# Side-chain changes in a nanobody designed against a ribosomal subunit interface protein

The target is the ribosomal subunit interface protein from the pseudomallei group.

Target sequence: MKLPLEISIQGMPRSAALEEAIARHAAKLERYCAEIIRCRVSVILDDKHKHQGKPFDVHVDVTIPGREIVSNRESDEDVYVALRDAFGNAERMLDDAASKRRDQTRRSA

Starting nanobody, numbered sequentially along the chain: AVQLQASGGGFVQPGGSLRLSCAASGFTFSKYSMNWFRQAPGKEREFVSEIGLTGYITYYADSVKGRFTISRDNSKNTVYLQMNSLRAEDTATYYCAKDNLGDRGAGADYYWGQGTQVTVSS

A model of the two together, with the target as the first chain:
């Protein structure tokens, strides 16, 4: 089932390139875990007056049956790097959840 | 610069096994998923397998599922493909690839290494 993908972009214009990158990250997670019910991605450009720092803030929220995997907030000077890192953290959390199911199945037999 | 060097191909009889390796450099290996693709002469390049950042989550094309196993060693910047129960239709050049998603300013979907030839024949 193709999961719903909710994208929220604040403090910056929407762009086709950014939305495509988000969709590609989400599709990768869906291939990894067919049980995903919903994926929400929030991108915030926080402070346009900052001279130095990490103005882009990315949050990924993934729902699977019986739980919500929240929130791989990452900040970076480059929004695409922040996206990569936020989705990487989501993947690690999904992998941990899948590993626990595999262990429980194997041990319960 | 990104470099991907696939190796371990060769000639093998049907039912045989091969293990491919792909040594990677020029990027933070542990932050990217890695892929194997293959291309037979006159055919389009096709997906074979994908492995996530940590090595626990894997995905396979239906044609190889149950016969091929992808793995990675992040300490050696290397991805592997163990190919068992090989068939004539597995004959192809095998390529490892890095997903460019997450690179600053990336335009291409994948960065491709040089391939290694796998030939399965009687």
């Amino acid at each position: 089932m193709k999961l719903p993908l909710e994208i929220s972009i604040q403090g910056m214009p929407r762009s086709a390139a950014l939305e495509e990158a988000i969709a590609r990250h989400a599709a990768k997670l869906e291939r990894y875990c067919a049980e995903i019910i919903r994926c929400r991605v929030s991108v915030i450009l926080d402070d346009k007056h900052k001279h130095q720092g990490k103005p882009f803030d990315v949050h990924v929220d993934v729902t699977i049956p019986g739980r919500e995997i929240v929130s791989n907030r990452e900040s970076d000077e480059d929004v695409y790097v922040a996206l990569r890192d936020a989705f990487g953290n989501a993947e690690r959390m999904l992998d941990d959840a899948a590993s626990k199911r595999r262990d429980q199945t194997r041990r319960s037999a | 610069a990104v470099q991907l060097q696939a190796s371990g191909g060769g000639f093998v009889q049907p039912g045989g096994s091969l293990r491919l390796s792909c040594a990677a450099s020029g990027f933070t290996f542990s932050k990217y998923s890695m892929n194997w693709f293959r291309q037979a002469p006159g055919k389009e390049r096709e997906f074979v397998s994908e492995i996530g950042l940590t090595g626990y989550i894997t995905y396979y094309a239906d044609s190889v599922k149950g016969r091929f196993t992808i793995s990675r060693d992040n300490s050696k910047n290397t991805v592997y493909l163990q190919m068992n129960s090989l068939r004539a239709e597995d004959t192809a050049t095998y390529y490892c690839a890095k997903d460019n998603l997450g690179d600053r300013g990336a335009g291409a979907d994948y960065y491709w290494g040089q391939g290694t030839q796998v030939t399965v024949s009687s």

All structures here are computed, and every binding outcome is a prediction drawn from them, not a measurement.

## 1. K31->Q

The change K31->Q, in CDR1, is computed to be unfavorable. In the starting design, which serves as the parent sequence, K31 forms a salt bridge with target D85 and lies against target R84 despite their like charges. The glutamine variant cannot be placed reliably on the target, but losing the salt bridge plausibly costs more than relieving the repulsion gains.

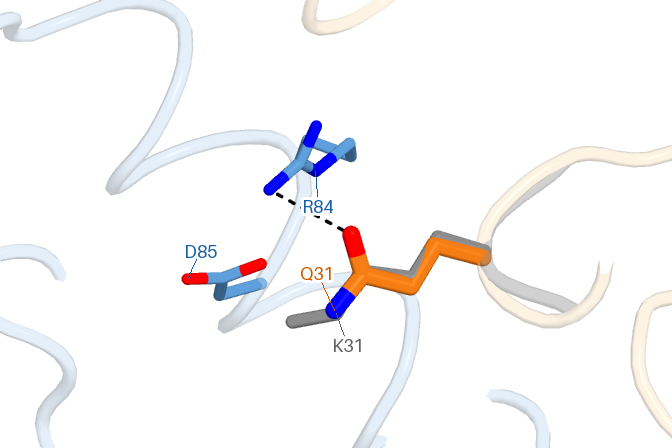
K31->Q near target R84 and D85, with the old side chain gray, the new one orange and target residues blue. Each close-up shows one of several predicted models, with close polar atoms joined by dashes; the description keeps to bonds found in a majority of the models.

## 2. L53->V/L101->F

Together, L53->V/L101->F are predicted to be harmful. In CDR2, L53 rests on target G88 and E91, with a backbone hydrogen bond to the latter. In CDR3, L101 sits against target A21, R24 and H25. The variant yields no dependable complex, and this trial alone cannot apportion the loss between the changes.

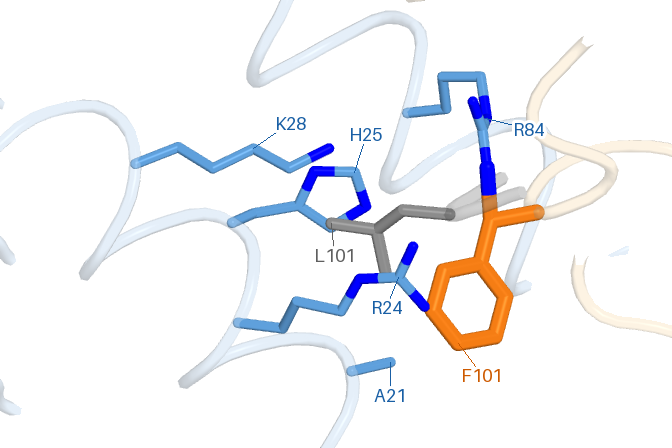
The L101->F half of the pair, with target A21, R24, H25, K28 and R84.

## 3. G102->K

In CDR3, G102->K is computed to be strongly unfavorable. The glycine only grazes target Y80, V81 and R84, and the lysine's contacts are uncertain. A long, positive side chain may be crowded or repelled beside R84, or the loop may need glycine's backbone freedom.

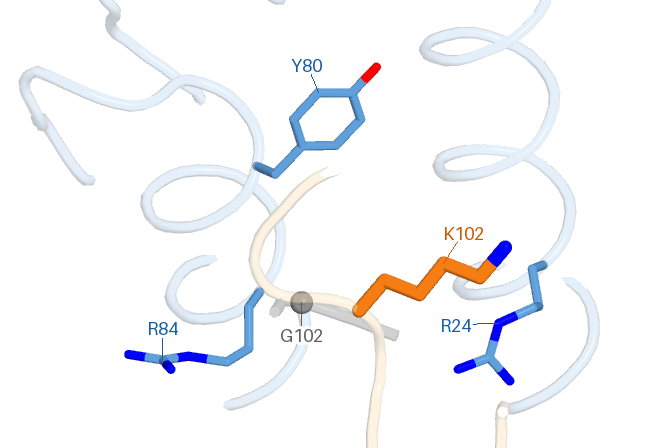
G102->K among target R24, Y80 and R84.

## 4. Y56->W

The CDR2 change Y56->W is predicted to be harmless, with no clear gain. Tyrosine leans on target D95, while tryptophan also reaches target S99 and R102. Covering more of this polar surface with an aromatic ring apparently adds little, and the parent sequence keeps Y56.

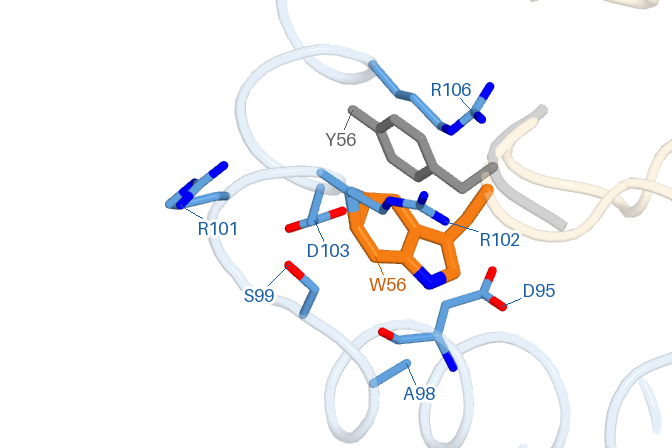
Y56->W beside target residues including D95, S99 and R102.

## 5. L101->W

L101->W is computed to be unfavorable. The CDR3 leucine fits against the target helix bearing A21, R24 and H25, whereas the tryptophan variant has no trustworthy bound arrangement. Its rigid double ring may be too bulky for the site.

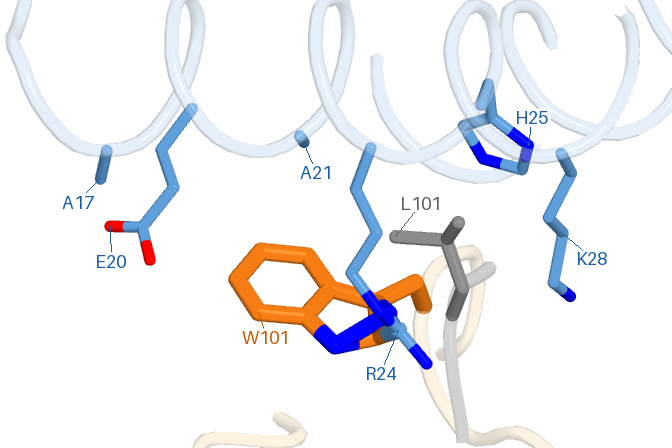
L101->W with target A17, E20, A21, R24, H25 and K28.

## 6. S33->L

Back in CDR1, S33->L is predicted to be harmful. Serine forms a hydrogen bond with target K28, which a leucine side chain cannot do. The new contacts are unresolved, so either the missing hydroxyl or the added bulk could be responsible.

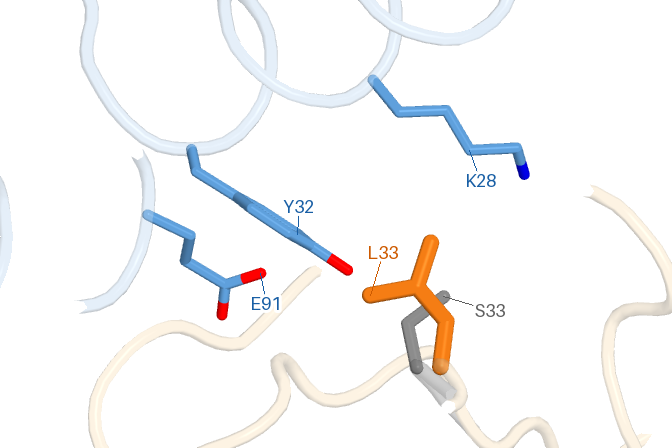
S33->L near target K28, Y32 and E91.

## 7. K31->D

The charge reversal K31->D is computed to be unfavorable. Aspartate could in principle attract target R84, but it gives up the salt bridge to target D85 and may repel that residue. No reliable structure confirms this, although the glutamine and aspartate results both suggest that lysine's reach and positive charge matter.

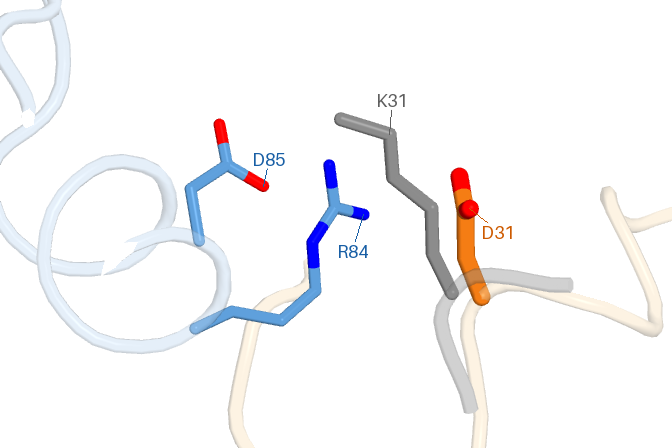
K31->D beside target R84 and D85.

## 8. L101->N

L101->N is predicted to be harmful. Asparagine is close to leucine in size but polar, and probably a poorer partner for target A21 and the nonpolar parts of R24 and H25. Its placement is uncertain, but excess bulk cannot be the only way to lose ground at this position.

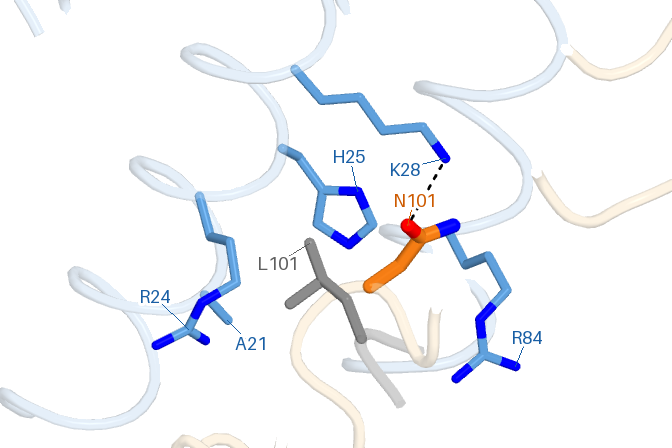
L101->N with target A21, R24, H25, K28 and R84.

## 9. S33->T

S33->T is computed to be about neutral. Threonine preserves the hydrogen bond to target K28 and also presses against that lysine. Set beside the leucine result, this suggests that the position suits a small side chain with a hydroxyl. The parent sequence retains serine.

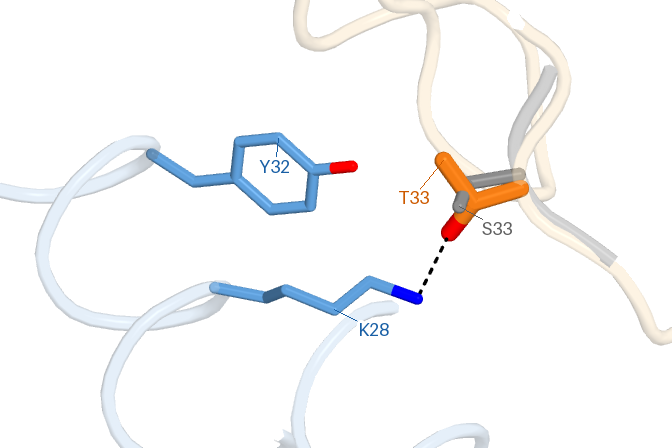
S33->T next to target K28 and Y32.

## 10. L101->F

Made alone, L101->F is predicted to be harmful, so the loss in trial 2 need not involve the valine. No convincing complex shows what replaces leucine's contacts with target A21, R24 and H25. With two aromatic residues and a polar one all disfavored, the site appears to prefer a medium-sized aliphatic side chain.

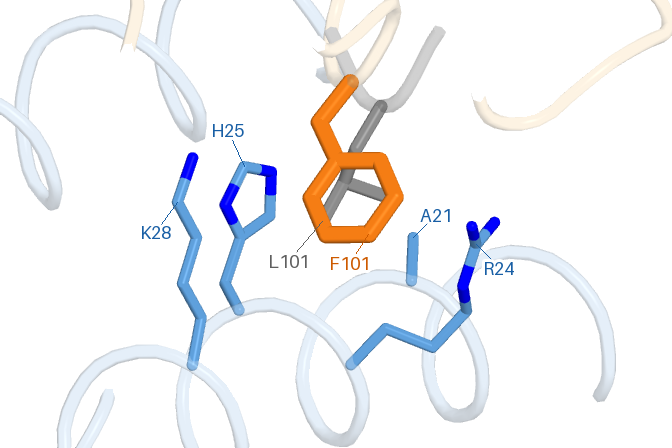
L101->F with target A21, R24, H25 and K28.

## 11. I57->P

In CDR2, I57->P is computed to be unfavorable. Isoleucine lies against target Y32 and D95, while the proline variant cannot be positioned with confidence. Proline is shorter and lacks a backbone amide hydrogen, so it may disturb both this packing and the shape of CDR2. The parent sequence is still the starting design.

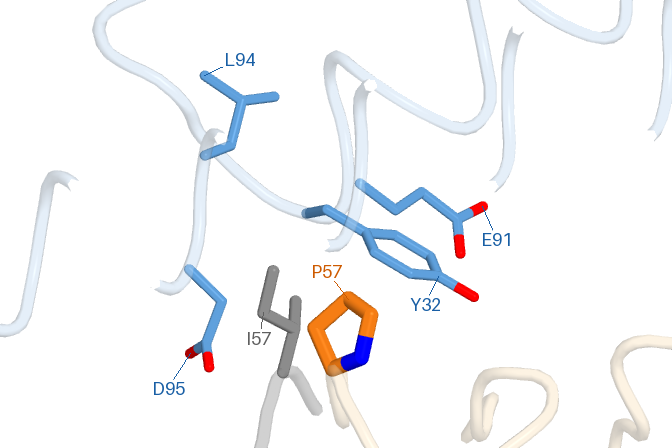
I57->P among target Y32, E91, L94 and D95.

## 12. Y56->R

Y56->R is predicted to be helpful and enters the parent sequence. Arginine keeps tyrosine's packing against target D95, adds a salt bridge to it, and forms a hydrogen bond with target S99. Since tryptophan's broader contact makes no clear difference, the benefit probably comes from complementing the charge and polarity of this helix.

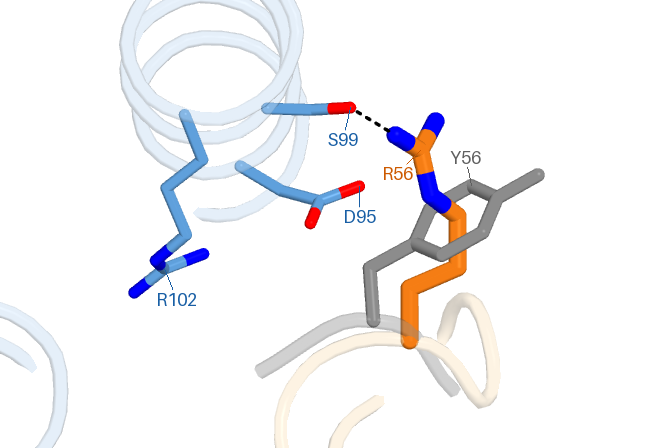
Y56->R with target D95, S99 and R102.

## 13. A106->P/A108->G

The CDR3 pair A106->P/A108->G is computed to be favorable, and both changes are carried forward. Where A106 contacts target Y80, proline reaches target A17 as well. Binder position 108 only brushes target R24, whether alanine or glycine. Elsewhere, binder R104 gains a salt bridge with target E77. Proline may stiffen the loop while glycine eases a turn, but neither change is tested alone, so the credit belongs to the pair.

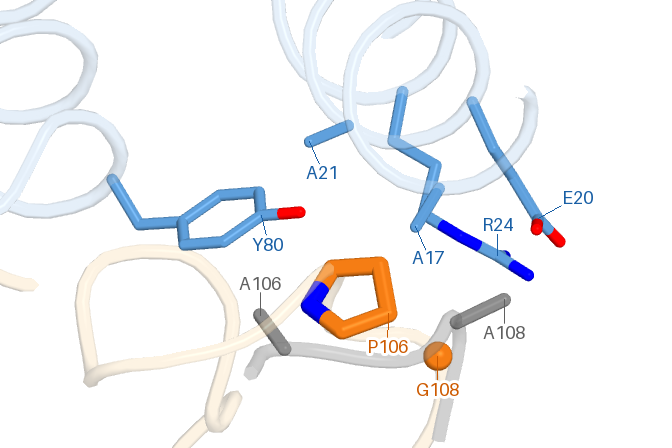
A106->P/A108->G near target A17, E20, A21, R24 and Y80.

## 14. L53->W/R104->P

Spanning CDR2 and CDR3, L53->W/R104->P is predicted to be very harmful and is not kept. Tryptophan retains the contact with target G88 and the backbone hydrogen bond to target E91, but loses the packing against E91. Proline touches target V81 in place of arginine's salt bridges to target E77 and D78 and its packing against D78.

Binder P106 also leaves target A17. A salt bridge from binder D99 to target R24 and a backbone hydrogen bond from binder G105 to target D78 appear without making up the loss. These shifts suggest a rearranged CDR3, though either change could account for the outcome.

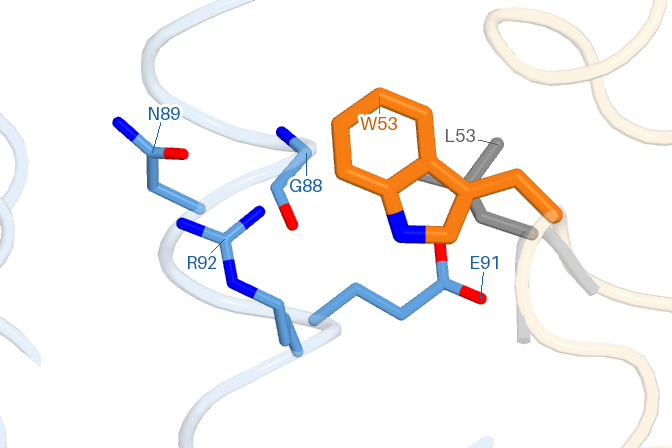
The L53->W half of the pair, with target G88, N89, E91 and R92.

## 15. R104->H

R104->H is computed to be favorable and joins the parent sequence. Histidine gives up the salt bridges to target E77 and D78, instead forming a hydrogen bond with D78 and resting against both D78 and target Y80. Nearby, binder P106 gains contact with target E20 and a backbone hydrogen bond to target R24. The compact ring may let CDR3 sit more snugly, outweighing salt bridges that are often worth little when exposed to water.

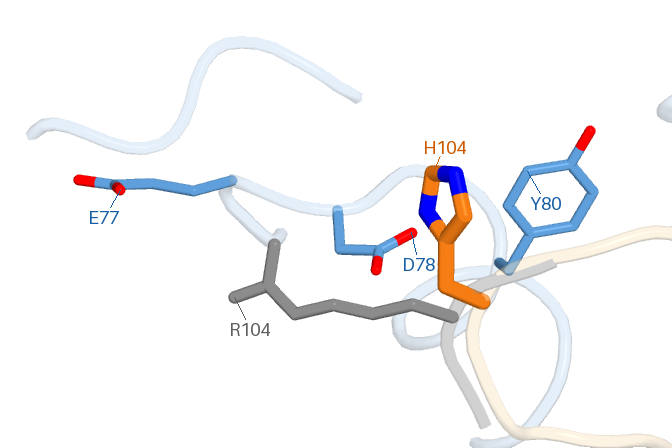
R104->H beside target E77, D78 and Y80.

## 16. G108->K

Further along CDR3, G108->K is predicted to be very harmful, and the parent sequence stands. Glycine scarcely meets target R24, and lysine finds no stable partner on the target. Binder H104 loses its packing against target D78 and Y80, and binder P106 loses its backbone hydrogen bond to R24, although binder D99 gains a salt bridge to that arginine. The damage seems indirect, with lysine's size or charge unseating the neighboring part of the loop.

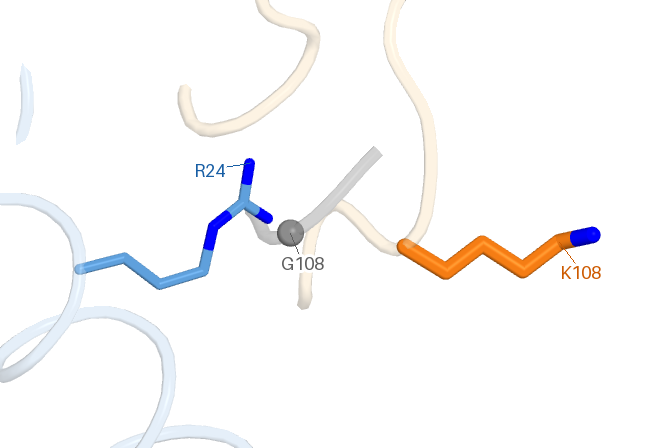
G108->K near target R24, with the old binder laid onto the new pose.

## The resulting design and what the target favors

The best design overall comes from trial 15 and carries Y56->R/R104->H/A106->P/A108->G. It is computed to be far more favorable than the starting design, with moderate confidence in its modeled interface.

Final sequence: AVQLQASGGGFVQPGGSLRLSCAASGFTFSKYSMNWFRQAPGKEREFVSEIGLTGRITYYADSVKGRFTISRDNSKNTVYLQMNSLRAEDTATYYCAKDNLGDHGPGGDYYWGQGTQVTVSS

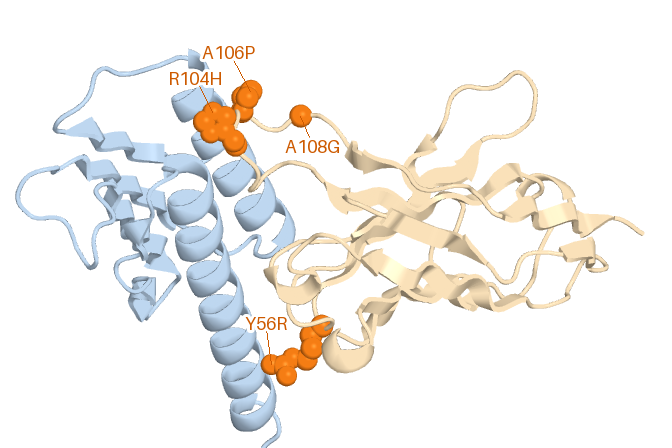
The whole final complex, with the target pale blue, the binder pale orange and side chains that differ from the start as orange spheres.

On this largely helical, highly charged surface, the predictions favor positive side chains that reach particular aspartates: binder K31 for target D85 and binder R56 for target D95. They also favor a small hydroxyl residue, serine or threonine, at binder position 33 facing target K28. Aliphatic packing comes from binder L101 on target A21, R24 and H25, and from binder I57 on target Y32 and D95. Binder L53 covers target G88 and E91, although its contribution is never isolated.

In CDR3, the predictions favor a compact polar ring at 104 against target D78 and Y80, together with the P106 and G108 pair near the target helix running from A17 to R24. Other modeled contacts remain untested, including salt bridges from binder E50 and D99 to target R31 and K28, and hydrogen bonds from binder Y32 and T54 to target R84 and D95, respectively.

The predictions argue against removing or reversing the binder's charge at 31, and against leucine at 33, proline at 57, aromatic residues or asparagine at 101, and the combination of tryptophan at 53 with proline at 104. They strongly disfavor lysine at binder positions 102 and 108, where glycine is preferred even though it hardly touches the target.